The target is a bacterial protein containing a DUF433 domain, a family named for having no assigned function when it was catalogued. The binder is an antibody Fv, a heavy-chain variable domain (HC) paired with a light-chain variable domain (LC). Everything described here, structures and changes in binding alike, was computed; nothing was measured.

Target sequence: MPDELMTREVERLIAGLGAGIESSPEVCGGEPCVAGTRITVRTLEQYRRQGLTEAQLLDAYPALRATDLVNAWAYVAAHPGEVERLIREDEEA

Starting binder, both chains: VH: EVQLVESGGGVVQPGGSLRLSCAASGFTISEDPMHWVRQAPGKGLEWVSVISRSGNFLYYADSVKGRFSISRDDSKNSLYLQMNSLRTEDTALYYCAKTDVDLYDEYSPPDFVMDVWGQGTTVTVSS VL: QSVLTQPPSASGTPGQRVTISCSGSSSNSGSFGFNWYQQLPGTAPKLLIYSNNKRPSGVPDRFSGSKSGTSASLAISGLQSEDEADYYCAANPELWVGVFGGGTKLTVL

In silico complex, binder last:
Amino acid sequence: MPDELMTREVERLIAGLGAGIESSPEVCGGEPCVAGTRITVRTLEQYRRQGLTEAQLLDAYPALRATDLVNAWAYVAAHPGEVERLIREDEEA
Amino acid sequence: EVQLVESGGGVVQPGGSLRLSCAASGFTISEDPMHWVRQAPGKGLEWVSVISRSGNFLYYADSVKGRFSISRDDSKNSLYLQMNSLRTEDTALYYCAKTDVDLYDEYSPPDFVMDVWGQGTTVTVSS
Amino acid sequence: QSVLTQPPSASGTPGQRVTISCSGSSSNSGSFGFNWYQQLPGTAPKLLIYSNNKRPSGVPDRFSGSKSGTSASLAISGLQSEDEADYYCAANPELWVGVFGGGTKLTVL
Repeated sequence: MPDELMTREVERLIAGLGAGIESSPEVCGGEPCVAGTRITVRTLEQYRRQGLTEAQLLDAYPALRATDLVNAWAYVAAHPGEVERLIREDEEA
Repeated sequence: EVQLVESGGGVVQPGGSLRLSCAASGFTISEDPMHWVRQAPGKGLEWVSVISRSGNFLYYADSVKGRFSISRDDSKNSLYLQMNSLRTEDTALYYCAKTDVDLYDEYSPPDFVMDVWGQGTTVTVSS
Repeated sequence: QSVLTQPPSASGTPGQRVTISCSGSSSNSGSFGFNWYQQLPGTAPKLLIYSNNKRPSGVPDRFSGSKSGTSASLAISGLQSEDEADYYCAANPELWVGVFGGGTKLTVL
């Protein structure tokens, strides 16, 4: 139990470093997005919830690479409350 | 400089077949999704079909599924619509159109934004 | 049979502001944003608004779009006689699945 909790905290910290994910006020209004693009983690998660495959996402977005999706999903796993809030705010806008 | 020119329209009888062509210039046809959109006389726009930029994903309106087939020939920079089992309700002006996948922003998913349209080719299905 | 409902007609006089509504019938109608097309008589449609409220280059800023939930609105301020046209909203309820509204004929009186 303590070792599992510590492992989960380390995994959360590593994912929280946001490998390949940027958040700056100048890009995407400060939302976490795929580095070097304007594609937000929130948008990718909304697509995934609608049942889109990674092959469909890579086809739809020329700027995406497969590793970008891995990084985005890691971000979602590490920050579920933030991503859920961002999805809710987009739906209410 | 980006242009789309449709051809292959004509008059056919119900149950017949026709193949539409769309010649693209000013861009490489495999860079963007390509669409067919039709407009029956005096009516509104109806989306018909799309081929994704990879060519791996093809979608059709329910009204044409099983009868129409979209395809692309990258070596000729051309889009096609094979229309089989034609019906009188398929009578329309058929447009080819191009999506611009770069017209997205941080708060919207990518759109099927049809930013370049051809002039259309007329298909008449009558007995 | 469009899942996007527009009024069949709208009208205004030069200088006025006119809005055209577009109501989606399902919860995912606006999931991938709304687009608007202008079709002048005898011409192909022209992209007017994309991603709910963005104007492509060359579209005057008197055209504006907005989204509220599953509905969209096109506003035309400073109405001009050349704005007389058919206007279509469009949406993608699923990626690569497009739908047009039934269209609105705008008359400038």

Residues are numbered sequentially along each chain as shown, not by an antibody scheme. Binder residues carry the prefix HC or LC; those without a prefix belong to the target.

The site combines helical residues, among them R42, T43, Y47, Q50, Q56, D59 and A60, with loop residues such as C28, E31, R38, T40, L52, Y61 and P62. It is a mixed surface: acids at E31, D59 and D90, bases at R38 and R42, and greasy or aromatic patches around Y47, L52 and A60. In the starting model, the second heavy-chain loop (CDR-H2) gathered around D59, with HC S52, R53 and S54 hydrogen bonding there and HC F57 packing against A55, Q56 and D59. CDR-H3 lay across R38, C28 and Y47, while LC F32, L95 and W96 covered Y47, Q50, L52 and A60.

The first candidate combined HC Y107R, HC S108G and LC E94N. In CDR-H3, Y107 used its side chain to hydrogen bond to the backbone of C28, while S108 beside it had no steady contact; neither did E94 in CDR-L3. The candidate was predicted to stabilize the complex and became the best design so far. The new residues touched the target only lightly, R107 and G108 near T43 and Y47, and N94 near Q50. LC K54 also came close to R38, a pairing of like charges. These contacts do not explain the gain, and the three mutations cannot be separated.

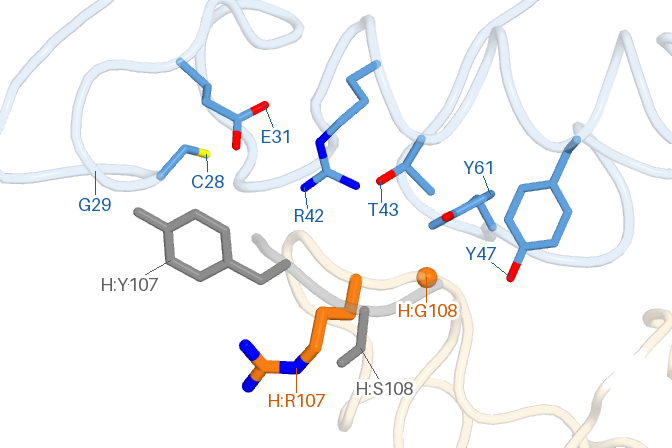
HC Y107R and HC S108G near C28, T43, Y47 and Y61, with the old side chains in gray, the new ones in orange and the target's residues in blue. These views use one predicted model apiece and draw its polar contacts as dashes; a bond that most other predictions lack is treated as absent in the text.

The next candidate carried HC F57I. F57, in CDR-H2, packed against A55, Q56 and D59. Predicted binding was much weaker, so the mutation was dropped. I57 still reached Q56 and D59 but lost A55, and two neighboring interactions disappeared: the HC Y59 hydrogen bond to Q56 and the HC E106 salt bridge with R38. Isoleucine is smaller than phenylalanine and has no aromatic ring, which probably left this patch less well covered.

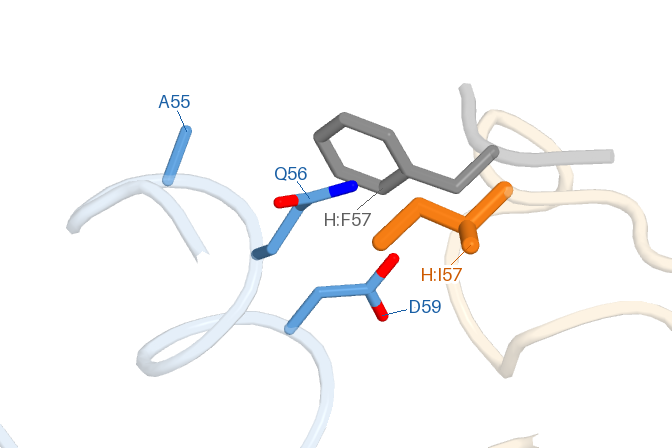
HC F57I beside A55, Q56 and D59.

Three mutations came next: HC P109E, LC P93L and LC L95P. P109 packed against Y47, A60 and Y61; P93 only grazed Q50; L95 lay against Y47 and L52. By the model, this candidate was more likely to bind, and it became the best design so far. The binder shifted on the target. E109 formed a salt bridge with R42 and hydrogen bonds to T40 and T43, though it also sat near the like-charged E31. P95 kept Y47 and L52 and added A60. HC R107 now paired with E31, while HC E106 gave up its salt bridge with R38. An acid facing R42 is a plausible contributor, but the set was tested only as a whole.

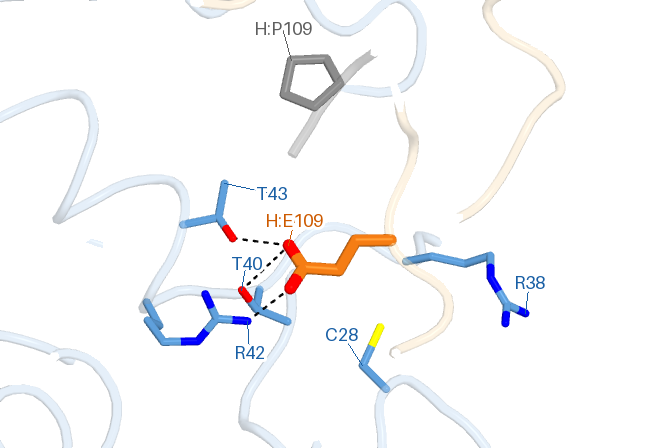
HC P109E near R38, T40, R42 and T43, with the old binder laid onto the new pose.

HC F57S returned to the CDR-H2 phenylalanine, which still packed against A55, Q56 and D59. The mutation was predicted to destabilize the complex and was not kept. S57 made only slight contact with Q56 and D59, and the backbone hydrogen bond from HC R53 to D59 was lost. Serine is small and polar, so it likely could not replace the packing of the aromatic ring.

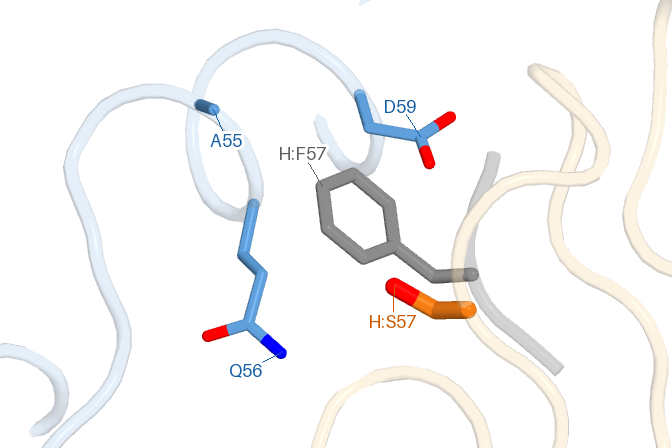
HC F57S beside A55, Q56 and D59.

Another candidate joined HC R53F + HC R107M + LC L93Y. R53 hydrogen bonded to D59 through both its own backbone and its side chain, and packed against P62. R107 formed salt bridges with E31 and D90 and a backbone-to-backbone hydrogen bond with C28, despite lying near the like-charged R42. L93 merely skimmed Q50. The model put this candidate far below the best design so far, which stood. F53 retained only packing, against D59 and P62; M107 packed against C28 and E31; Y93 gained a backbone hydrogen bond to Q50. Both heavy-chain mutations removed a positive charge close to target acids, a likely part of the loss, though neither was tested alone.

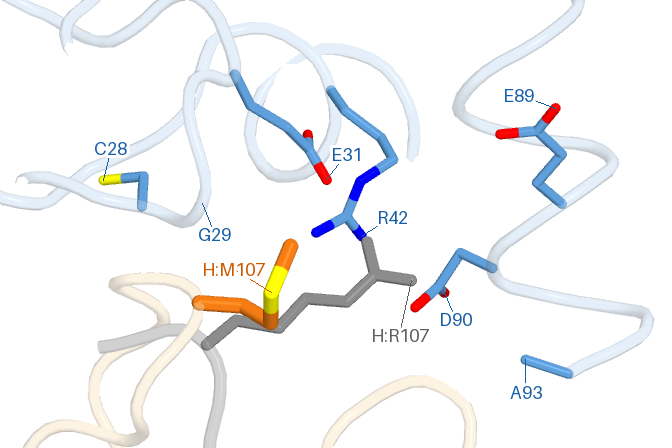
HC R107M near C28, E31, R42 and D90.

HC R53I, HC E109H and LC F32L were then combined. R53 had the same contacts with D59 and P62, E109 held R42, T40 and T43, and F32 in CDR-L1 packed against Y47. The candidate was less likely to bind, by the model, and was set aside. I53 kept the backbone hydrogen bond to D59 and the packing on P62, and L32 stayed against Y47. H109, however, was left with packing on T43 alone, and HC R107 lost its links to C28 and E31. Losing the negative charge opposite R42 may have mattered, but the blame cannot be assigned to one mutation.

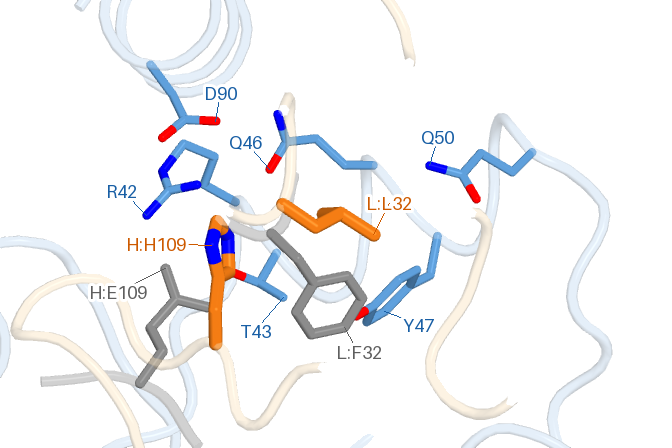
HC E109H and LC F32L near R42, T43, Y47 and Q50, with the old binder laid onto the new pose.

The following candidate held HC S52R, LC F32Y and LC P95F. S52 hydrogen bonded to D59, F32 packed against Y47, and P95 touched Y47, L52 and A60. Predicted binding was much weaker, and the best design so far did not change. On paper there were gains: R52 formed a salt bridge with D59, and Y32 added a hydrogen bond to Q50 while keeping Y47. But F95 held only L52, the binder shifted, and HC R107 lost its backbone hydrogen bond with C28. The bulk of phenylalanine at LC 95 may have fitted poorly, although the mutations were made together.

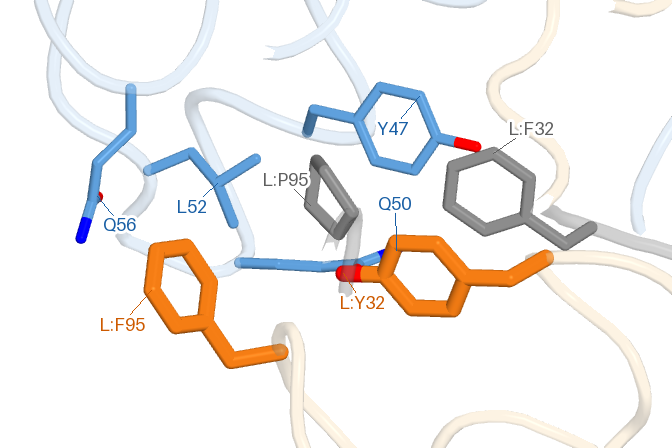
LC F32Y and LC P95F near Y47, Q50, L52 and Q56, with the old binder laid onto the new pose.

HC Y104M altered a CDR-H3 residue that packed against R38. Predicted binding was essentially unchanged, so the mutation was not carried forward. M104 packed against R38 as well. Both side chains are large enough to cover that residue, which suggests that an aromatic ring is not essential here.

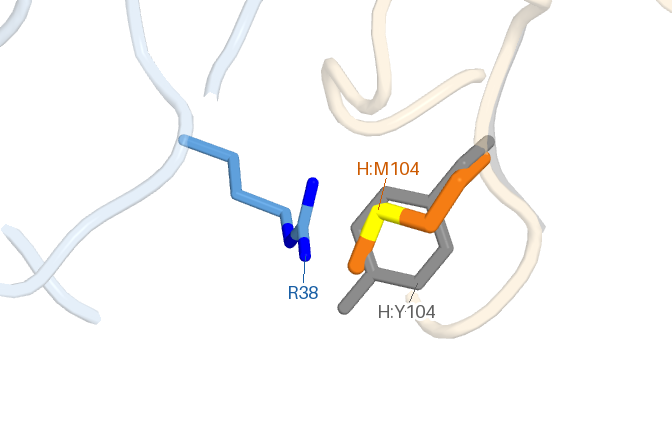
HC Y104M beside R38.

LC G33K lay in CDR-L1, where G33 had no steady contact with the target. The complex was predicted to be more stable, and this candidate became the best design so far. K33 did not reach the target either. Elsewhere, HC R53 now packed against D59 and HC R107 against C28, while LC F32 lost its packing on Y47. The contacts give no direct explanation for the improvement, although it does belong to this one mutation.

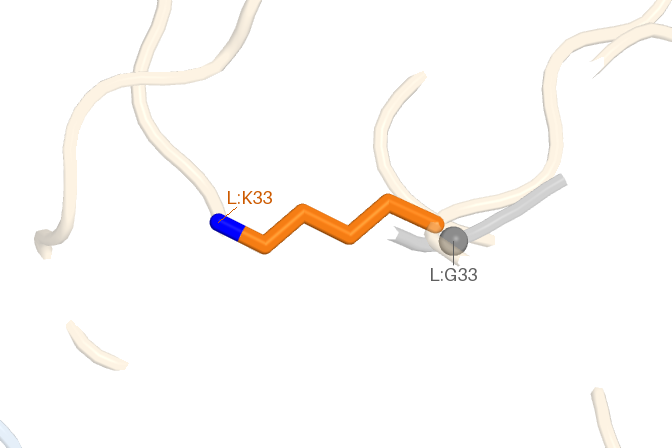
LC G33K, with no target residue close enough to be drawn.

In CDR-L3, LC W96F replaced a tryptophan that packed against L52, Q56 and A60. The model saw no real difference, and W96 was retained. F96 kept Q56 and A60 but released L52, while LC N94 moved into contact with Y47. A smaller aromatic side chain apparently covered enough of the patch.

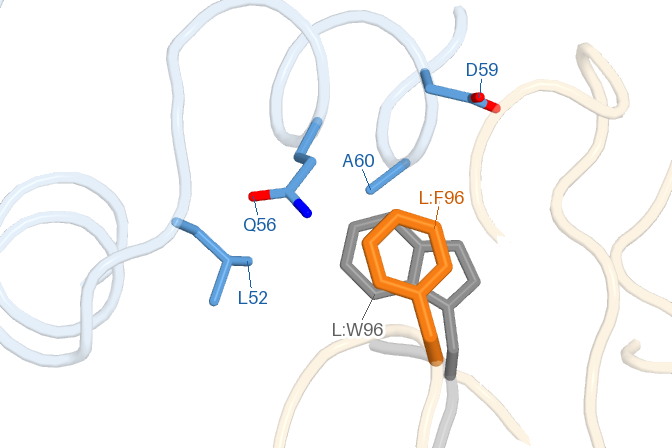
LC W96F near L52, Q56, D59 and A60.

The same LC W96F was then joined to HC D100S and LC P56A. Neither D100 in CDR-H3 nor P56 in CDR-L2 had a steady contact with the target, and W96 packed as before. This candidate was predicted to bind about as well as the best design so far, which remained in place. S100 and A56 also made no steady contact; F96 again held Q56 and A60, and LC N94 now packed against L52. The result fits the view that phenylalanine is an adequate substitute at LC 96.

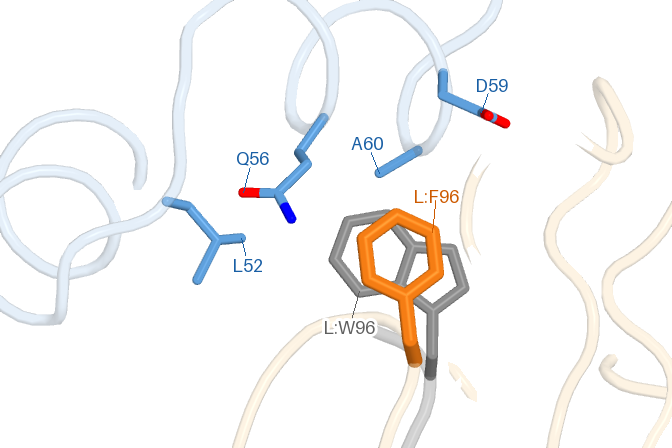
LC W96F, here combined with HC D100S and LC P56A, near L52, Q56, D59 and A60.

HC S54K + HC G108Y + LC W96H touched three loops. S54 hydrogen bonded to D59 through both backbone and side chain, G108 came only faintly near C28 and R38, and W96 packed against L52, Q56 and A60. The candidate was predicted to destabilize the complex strongly and was discarded. K54 kept the backbone hydrogen bond and packed against D59, and Y108 both hydrogen bonded to and packed against R38. H96, though, held only A60, and the binder shifted, with HC R107 losing its backbone bond to C28. Histidine is smaller and more polar than tryptophan, which may have weakened the light-chain patch, but the bulky mutation at G108 could equally have contributed.

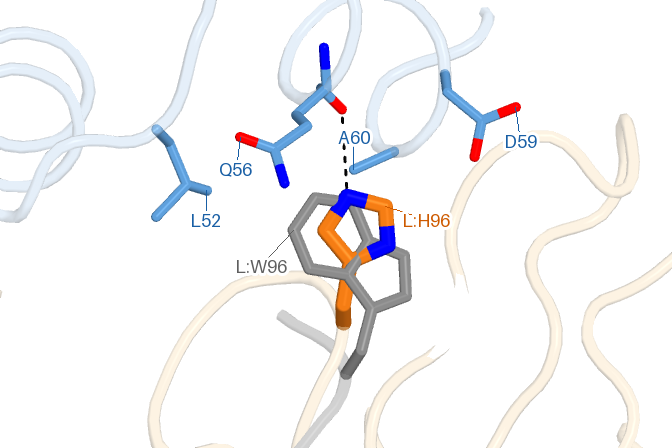
LC W96H near L52, Q56, D59 and A60.

LC P95Y changed the CDR-L3 proline that packed against Y47, L52 and A60. Binding was predicted to be far weaker, and P95 stayed. Y95 touched only A60, and HC F112 lost its own packing on that residue. Tyrosine is much larger than proline, and its bulk probably disturbed a closely packed spot.

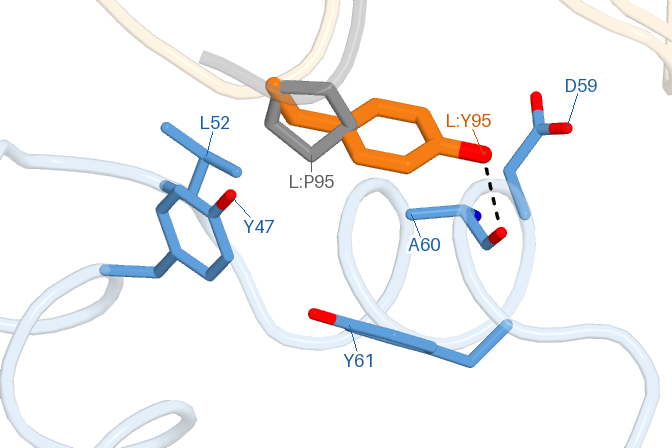
LC P95Y near Y47, L52, A60 and Y61.

A further candidate brought together HC Y104W, HC P110L and LC G30N. Y104 packed against R38; P110 packed against R38, I39 and Y61; G30, in CDR-L1, lay loosely by D90 and E91. By the model it was much less likely to bind, and none of its mutations was kept. W104 lost steady contact with the target. L110 gained a backbone hydrogen bond to Y47 and packed against A60 and Y61, while N30 hydrogen bonded to the backbone of E91. The binder shifted, and HC R107 lost its contacts with C28. The new interactions evidently did not compensate, but which mutation did the harm is unresolved.

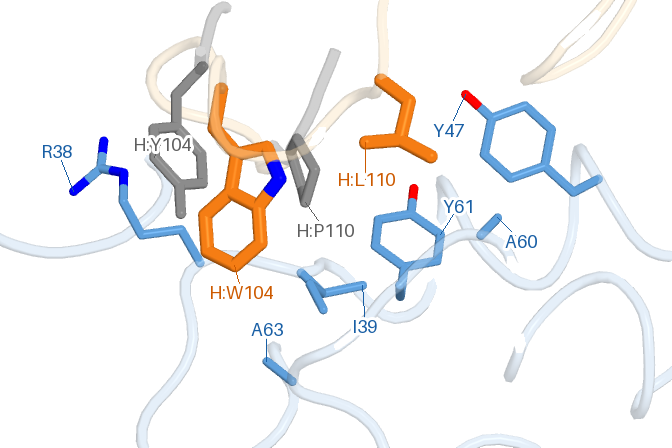
HC Y104W and HC P110L near R38, I39, Y47, A60 and Y61, with the old binder laid onto the new pose.

The last candidate combined LC N28Q, LC G30S and LC W96E. N28 only brushed Q50, G30 sat loosely by D90 and E91, and W96 packed against L52, Q56 and A60. Predicted binding was weaker, and the best design so far was left as it was. Q28 behaved like N28, and S30 packed against E91. E96 lost the tryptophan's packing and sat close to D59, acid beside acid, which is the likeliest source of the loss, though not an isolated one.

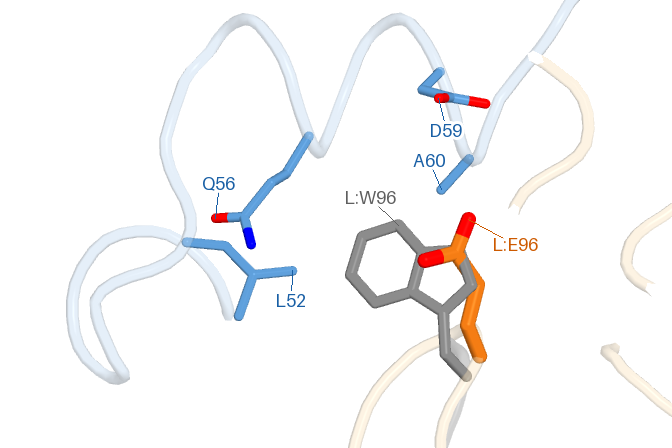
LC W96E near L52, Q56, D59 and A60.

The best design overall was therefore the candidate that added LC G33K to the two earlier sets of accepted mutations. Its predicted binding was far stronger than that of the starting binder.

Final binder, both chains: VH: EVQLVESGGGVVQPGGSLRLSCAASGFTISEDPMHWVRQAPGKGLEWVSVISRSGNFLYYADSVKGRFSISRDDSKNSLYLQMNSLRTEDTALYYCAKTDVDLYDERGEPDFVMDVWGQGTTVTVSS VL: QSVLTQPPSASGTPGQRVTISCSGSSSNSGSFKFNWYQQLPGTAPKLLIYSNNKRPSGVPDRFSGSKSGTSASLAISGLQSEDEADYYCAANLNPWVGVFGGGTKLTVL

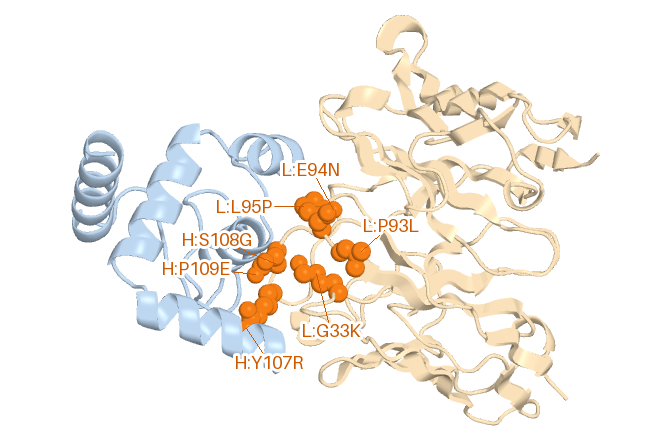
The whole final complex, with the target in pale blue, the binder in pale orange and the side chains that differ from the start as orange spheres.

What the predictions favor on this target is a heavy chain that answers its charges and a light chain that covers its greasy patch. Around D59, they favor the small hydrogen-bonding residues S52 and S54 together with R53 in CDR-H2; replacements at all three appeared only in weaker combinations, so the cost of each is uncertain. HC F57 is the clearest requirement: both isoleucine and serine, tested alone, weakened predicted binding, which argues for an aromatic side chain against A55, Q56 and D59.

In CDR-H3, the predictions favor a base at HC 107, facing E31, and an acid at HC 109, facing R42, T40 and T43. Both arrived in successful sets, and their replacements fell in unsuccessful ones, so the support is consistent but indirect. HC 104 needs a side chain that covers R38, and tyrosine or methionine will do.

On the light chain, LC 95 favors compact proline against Y47, L52 and A60; tyrosine alone was strongly unfavorable, and phenylalanine failed in company. LC 96 favors a large aromatic, tryptophan or phenylalanine, while histidine and glutamate appeared only in weaker candidates. Lysine at LC 33 helped without touching the target, a reminder that contacts do not account for everything. The main things to avoid are bulk at LC 95, loss of the aromatic ring at HC 57 and, more tentatively, an acid placed beside D59.